Client: The target is a thioredoxin domain-containing protein from Alphaproteobacteria: MMLRSIATSSALLATAVLAACSPASAPEKDSAGAVKSGGAQASCLSRAYPEIGGPISLVSDSGARVTEADFKGRPTLIYFGFTYCPDVCPMTLVNVERAYEQLPESVEPPQTLLISVDPERDTPEVLASYVKAPRFPKNLIGLTGTPEEIRAAADEFLSDFSRVEQSESQSEYTMDHTSLLYLMDENWQLKTFFTHEDTAETISACLGEILQD

My starting minibinder is: QESSFFRRNEGDGSSDIEYLLRRLIRKMKRKFRNSDGDGNSEKIRQLDEIERRISQESYDDVLDRLERILDSQ

This is the structural model for those sequences.
């Protein structure tokens, strides 16, 4: 087990990026400050996460009942969000598609799931339209279900959400939710996760690393 | 206590990872409380320490420590 602690990645980017003002050179990205060692491009925290991830039983945007068995056999990227989310959700999905566009042609993008945390407004039909938005992943599938089914799925991924009333908004409420991307391998085992703040370049590099193997 | 605001302030992505890690720690503590194993009290104490300091460490280091606790038999 200790062997994997060499995974080592991290200390990566914290640093004073800007040492970089190393003026002499043609300005290149100076990941130097962030990179502790050469090649420390986005360190991919690929490891076993046995306590995170698990079964789902939900309804797809086609109206079909689906479980994790329907997605095994290929990698899957999972995002918990909702259609009334004004910024973070659509920007995250756009960023994911940008990352997929940067993948080498030899690497197929994972299946891409949006699991709604807002079943009252996110019906299968609403999701079917939403996932077709330009700039979203072309393979995006929306999943919804009963409140209990969605809570069960979120709990398996240690994802959380809650309703927040908005007295001044026409939409009446929004949802607070954790905004992580979960990369599952072909056996539905979590390999890594990303945040909405990870760049498309970071996500793409990590996907290329993990999915080539 | 004093430093928790660092992560929270930027905290859209970092806060979500920290939240995930706190939920993982709580799940692990429940697992150890619900089973009779030698050293489970010490594992719970270690998990409490990690949780208290979680905003002061990189999540990579936190995950490494959690993994060692899970692997110790």
């Amino acid at each position: 087990m200790m062997l994997r602690s060499i995974a080592t990645s991290s200390a990566l980017l914290a640093t004073a990026v800007l040492a970089a003002c190393s003026p002499a050179s043609a300005p290149e990205k100076d990941s130097a400050g962030a990179v502790k060692s050469g090649g420390a491009q986005a360190s991919c925290l690929s490891r076993a996460y046995p306590e995170i991830g698990g079964p789902i039983s939900l309804v797809s945007d086609s109206g079909a009942r689906v479980t994790e068995a329907d997605f095994k056999g290929r990698p899957t990227l999972i995002y918990f969000g909702f259609t009334y989310c004004p910024d973070v959700c659509p920007m995250t999905l756009v960023n994911v598609e940008r990352a997929y566009e940067q993948l080498p042609e030899s690497v197929e993008p994972p299946q891409t799931l949006l699991i709604s945390v807002d079943p009252e407004r996110d019906t299968p039909e609403v999701l079917a339209s939403y996932v077709k938005a330009p700039r979203f992943p072309k393979n995006l599938i929306g999943l919804t279900g009963t409140p209990e089914e969605i809570r069960a799925a979120a709990d398996e991924f240690l994802s959380d959400f809650s309703r927040v009333e908005q007295s001044e908004s026409q939409s009446e409420y929004t949802m607070d939710h954790t905004s992580l991307l979960y990369l599952m391998d072909e056996n539905w085992q979590l390999k890594t996760f990303f945040t909405h703040e990870d760049t498309a370049e970071t996500i793409s590099a990590c996907l290329g690393e993990i999915l080539q193997d | 206590q004093e430093s928790s605001f660092f992560r929270r302030n930027e905290g859209d992505g970092s806060s979500d990872i920290e939240y995930l890690l706190r939920r993982l720690i709580r799940k692990m503590k429940r697992k150890f409380r619900n089973s009779d194993g030698d050293g489970n009290s010490e594992k719970i104490r270690q998990l409490d320490e990690i949780e208290r300091r979680i905003s002061q460490e990189s999540y990579d280091d936190v995950l490494d420590r959690l993994e060692r606790i899970l692997d110790s038999q």

Where do they meet?

Consultant: The binder's first helix lies across target I52, L158, L180 and F193, bordered by acidic E51, D155 and D160. Its third helix meets the target loop holding L45, R47 and Y49. All structures and binding effects here are computed, not measured.

Client: Weaker or stronger: the binder with Y19→S, L20→M and K31→R?

Consultant: Neither, by prediction, so the start remains the current lead. Methionine keeps leucine's hydrophobic partners, and arginine keeps the salt bridge to target E51. Serine gives up target D160 and T178, apparently tolerably.

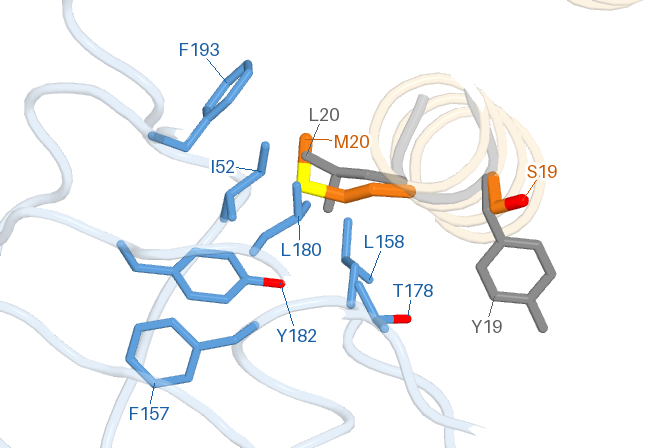
L20→M and Y19→S near target I52, L158, T178 and F193, with old side chains gray, new ones orange and target residues blue. These views use one predicted model apiece and draw its polar contacts as dashes; the discussion ignores those that don't recur across predictions.

Client: Can you tell me whether R23→M, L63→F and R68→Y damage the interface?

Consultant: No, predicted binding holds. Methionine loses the salt bridge to target D155, while the larger phenylalanine reaches beyond target Y49 to R47, I52 and F193, perhaps compensating. Binder position 68 stays out of contact.

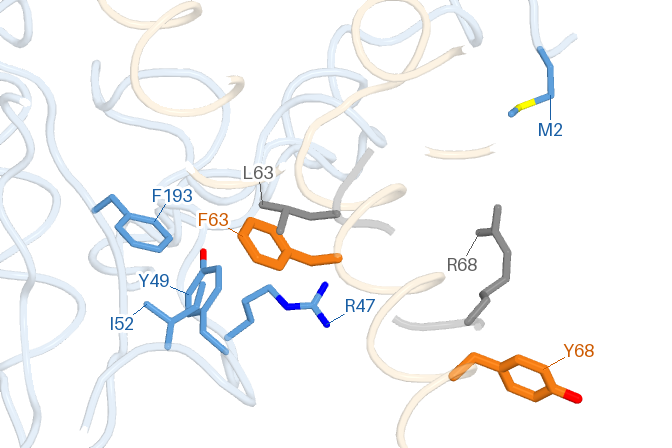
L63→F and R68→Y with target R47, Y49, I52 and F193.

Client: What do I17→L, R68→K and D71→L do to binding?

Consultant: Nothing, in the model. Binder L17 keeps target F193 but loses T195, and L71 picks up target A48.

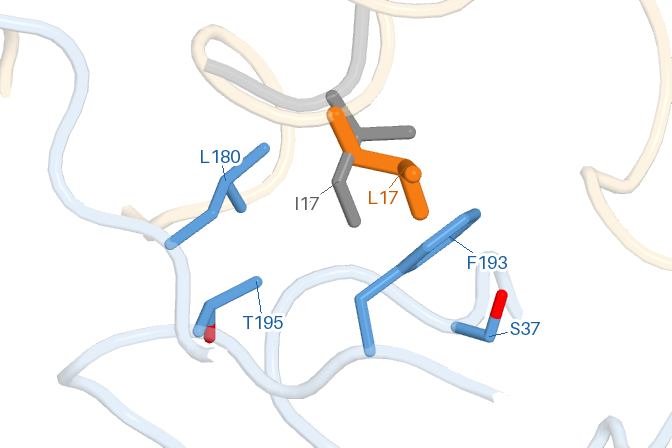
I17→L beside target L180, F193 and T195.

Client: Could D12→H, I17→E and R23→K give a tighter hold?

Consultant: No, a far looser one is predicted. Histidine removes a like charge near target E197, but glutamate loses target F193, and lysine misses arginine's bonds to target D155 and S159. A charge beside the hydrophobic patch is plausibly costly.

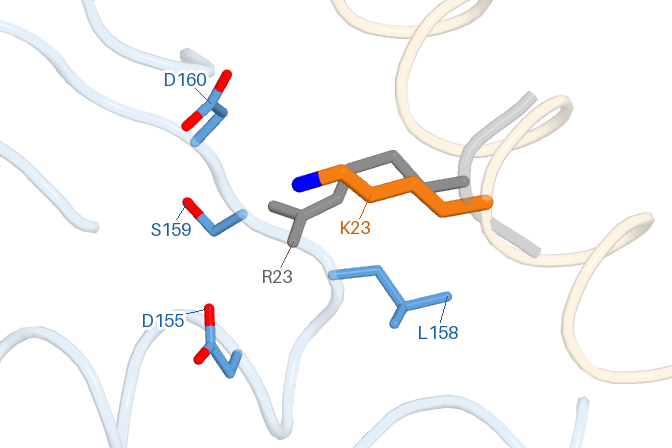
R23→K near target D155, L158 and S159.

Client: Weaker or stronger with D16→R, S55→L and D60→E?

Consultant: Weaker, as modelled. Binder D16 hydrogen-bonds to the backbone of target S179; arginine instead pairs with target D160 and D176, in a different pose. Binder E60 only grazes target R47, and L55 makes no steady contact. New salt bridges need not mean a better fit.

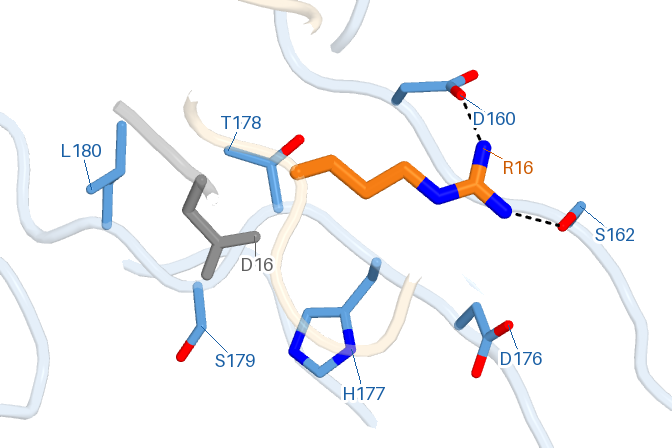
D16→R among target D160, D176 and S179.

Client: Do D12→S, L20→N and R23→W harm the interface?

Consultant: Yes, predicted binding suffers badly. No reliable pose emerges, so the new contacts are unknown. Polar asparagine probably suits leucine's hydrophobic site poorly, and tryptophan cannot form arginine's salt bridge.

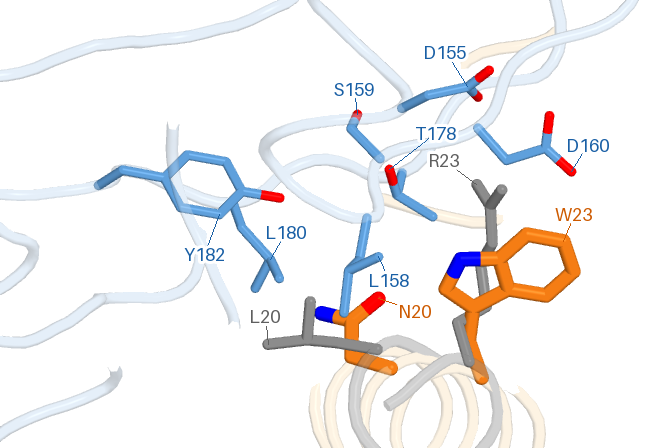
L20→N and R23→W laid onto the earlier pose, near target D155, L158 and L180.

Client: A verdict on D12→K, D16→E and K27→Q?

Consultant: Decline, by prediction. Glutamate loses the backbone bond to target S179, which may contribute. Lysine finds no steady partner, and glutamine preserves the bond to target E51's backbone.

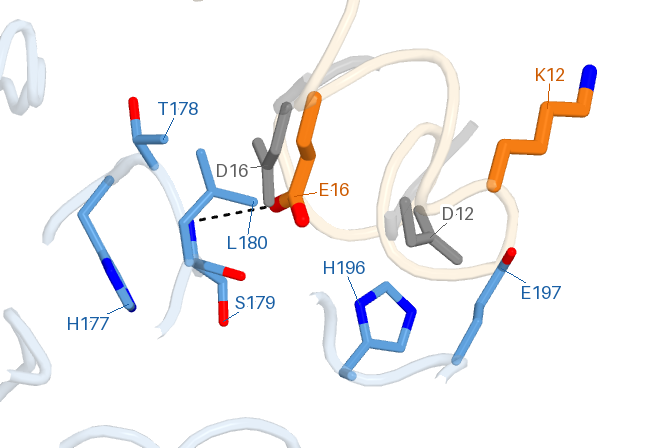
D16→E and D12→K near target S179, L180 and E197.

Client: Could Y19→W, L63→F and D71→E tighten the hold?

Consultant: No, the computed hold stays similar. Phenylalanine again adds target I52 and F193, but tryptophan loses tyrosine's contacts, possibly cancelling any gain. Binder E71 has no partner.

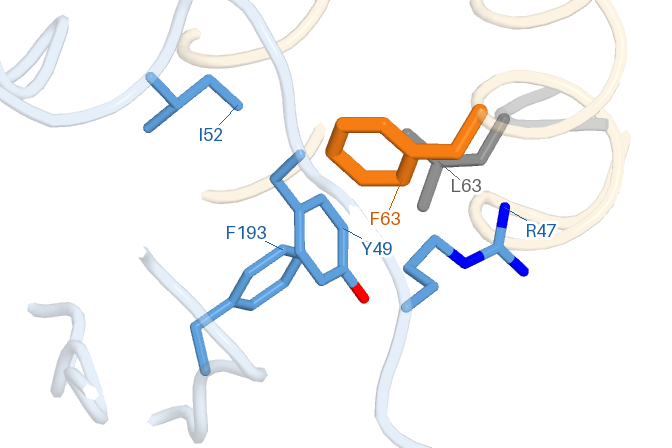
L63→F against target Y49, I52 and F193.

Client: Weaker or stronger with L24→K, R68→W and D71→W?

Consultant: Much weaker, in the prediction. Neither tryptophan engages the target, so suspicion falls on lysine. It bonds to target P50's backbone but brings a charge against hydrophobic I52 and L158, where leucine sat.

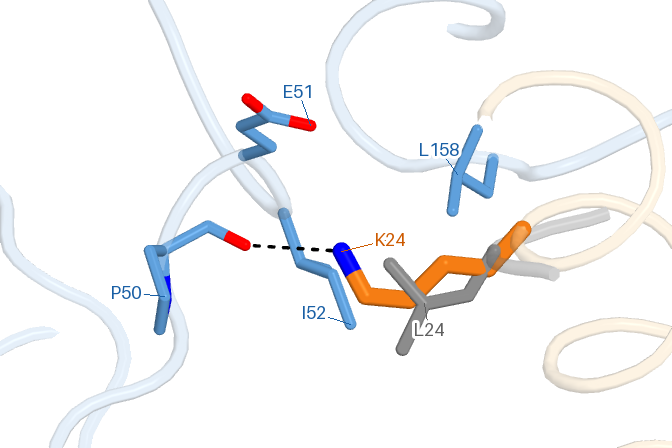
L24→K beside target P50, I52 and L158.

Client: Would E10→I, D16→S and D71→N hurt?

Consultant: No, binding is expected to hold. Serine keeps only target L180, losing the S179 bond, while isoleucine gives the binder's loop new packing on target V88 and H177. These may balance; binder N71 remains unengaged.

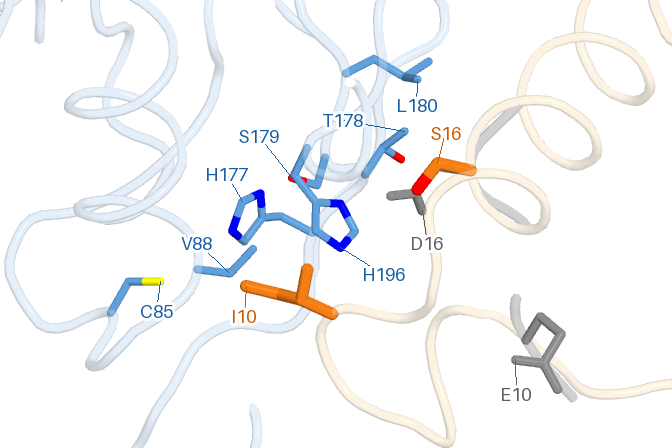
E10→I and D16→S near target V88, H177 and L180, with the old binder laid onto the new pose.

Client: Your word for F6→L, N34→Q and D60→E?

Consultant: Improvement, as predicted, and this design becomes the current lead. Binder E60 still rests on target L45 but lacks aspartate's salt bridge to R47, and the other two positions make no steady contact. The contacts don't explain the gain.

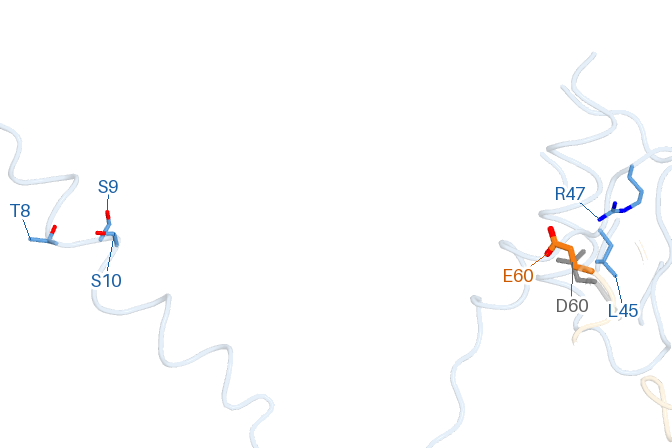
D60→E near target L45 and R47.

Client: Could I17→L, E60→D and E67→T make that lead hold tighter?

Consultant: No, the modelled hold loosens. Leucine loses target T195, aspartate loses target L45, and threonine trades the target R47 salt bridge for a hydrogen bond to Y49. Binder D64 also releases R47, so lost charge pairing may matter.

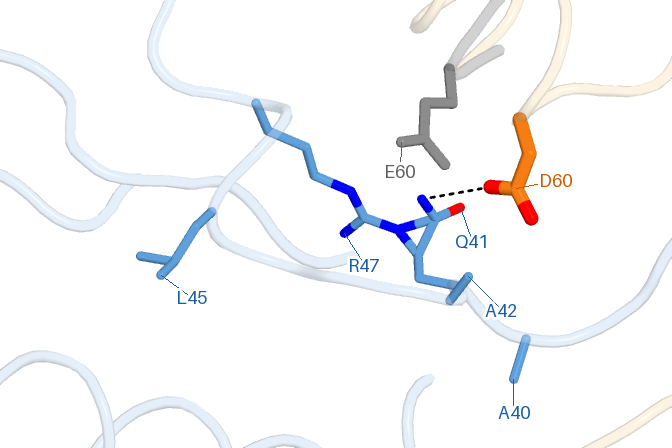
E60→D near target L45 and R47.

Client: Weaker or stronger with R7→W, E10→S and R23→L?

Consultant: Predicted weaker. In the current lead, binder E10 touches target V88 and H196; serine does neither, and tryptophan finds no partner. Leucine keeps target L158 but cannot make arginine's polar bonds. The losses may add up.

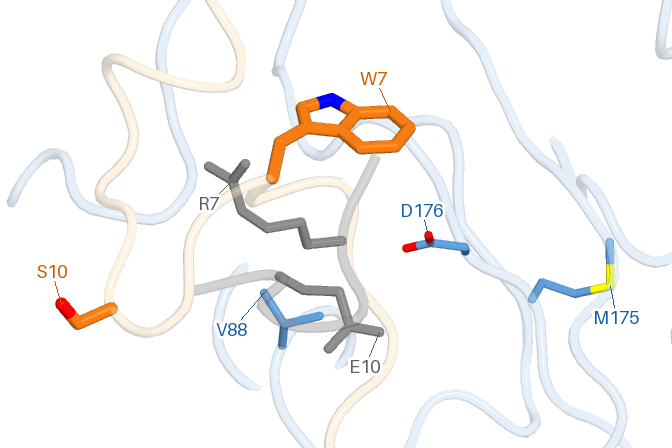
R7→W and E10→S near target V88 and D176.

Client: Is the interface damaged by D16→S, L20→A and L63→A?

Consultant: Yes, severely in the model, with no dependable pose. Serine was tolerated earlier, so the likelier cause is shrinking the leucines, which cover the target's hydrophobic patch and its L45 to Y49 loop.

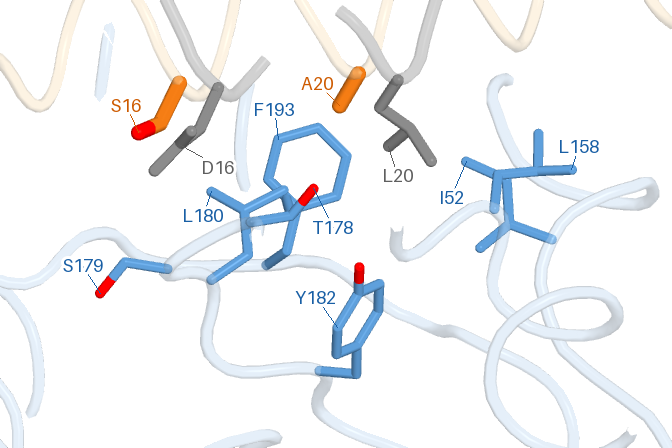
L20→A and D16→S by target I52, L158, S179 and F193.

Client: Sum up I17→Q, Y19→M and L20→V.

Consultant: Decline, and a large predicted one. Glutamine loses target F193, the shorter valine no longer reaches target I52, and methionine drops tyrosine's contacts. Thinner hydrophobic packing is a plausible cause.

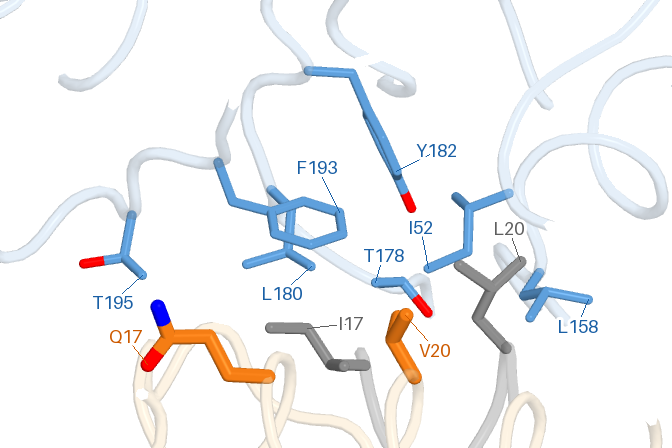
L20→V and I17→Q near target I52, F193 and T195.

Client: Might R8→N, D16→G and Y19→S tighten the hold?

Consultant: No, it is computed to loosen. Asparagine gives up a faint contact with target D176, glycine loses the target S179 bond, and serine leaves target D160 and T178. Stripping neighbouring positions together may remove too much.

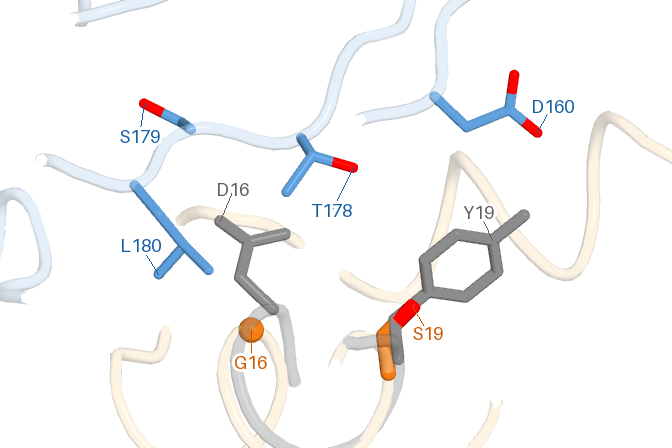
D16→G and Y19→S near target D160, T178 and S179.

Client: Weaker or stronger with D12→S, D16→Q and Y19→F?

Consultant: Stronger, by prediction, making this the current lead. Serine removes the like charge near target E197, glutamine keeps the target S179 bond without a charge, and phenylalanine still lies against target D160. Binder R23 leaves target D155 and S159 for D160 and L158's backbone. Less negative charge may suit this acidic rim, though no mutation is isolated.

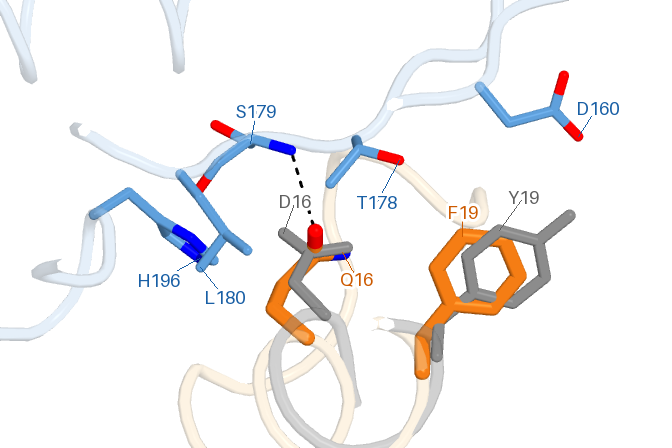
D16→Q and Y19→F near target D160, S179 and L180.

Client: Which design is best overall?

Consultant: That one, carrying F6→L, D12→S, D16→Q, Y19→F, N34→Q and D60→E. It is predicted to bind far better than the start, with a confidently modelled interface: QESSFLRRNEGSGSSQIEFLLRRLIRKMKRKFRQSDGDGNSEKIRQLDEIERRISQESYEDVLDRLERILDSQ

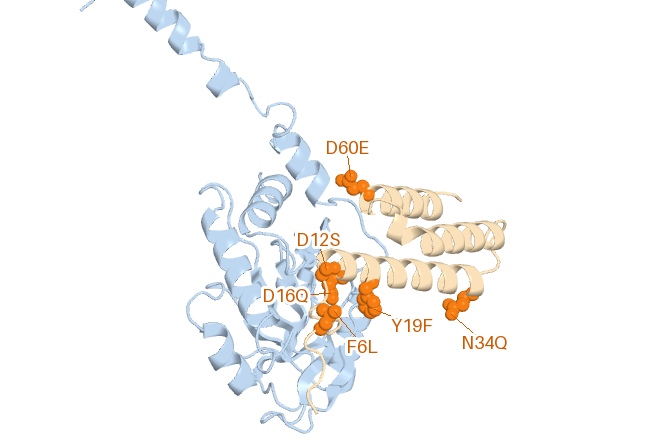
The final complex, target pale blue and binder pale orange, with side chains that differ from the start as orange spheres.

Client: So what does this target want?

Consultant: The predictions favor hydrophobic side chains at binder positions 17, 20 and 24, covering target I52, L158, L180 and F193. Isoleucine, leucine and leucine serve, with methionine tolerated at 20. Leucine or phenylalanine at binder 63 fits against target Y49.

Around that core, the favored design has neutral serine at 12, glutamine at 16 bonding to target S179's backbone, and phenylalanine at 19. Binder R23, K27 and K31 pair with target D160 and E51, while binder D64 and E67 pair with target R47 and binder E60 rests on target L45.

Avoid polar or charged residues at 17, 20 and 24, and small ones at 20. Every such design is predicted to bind far worse, although each carries other mutations too.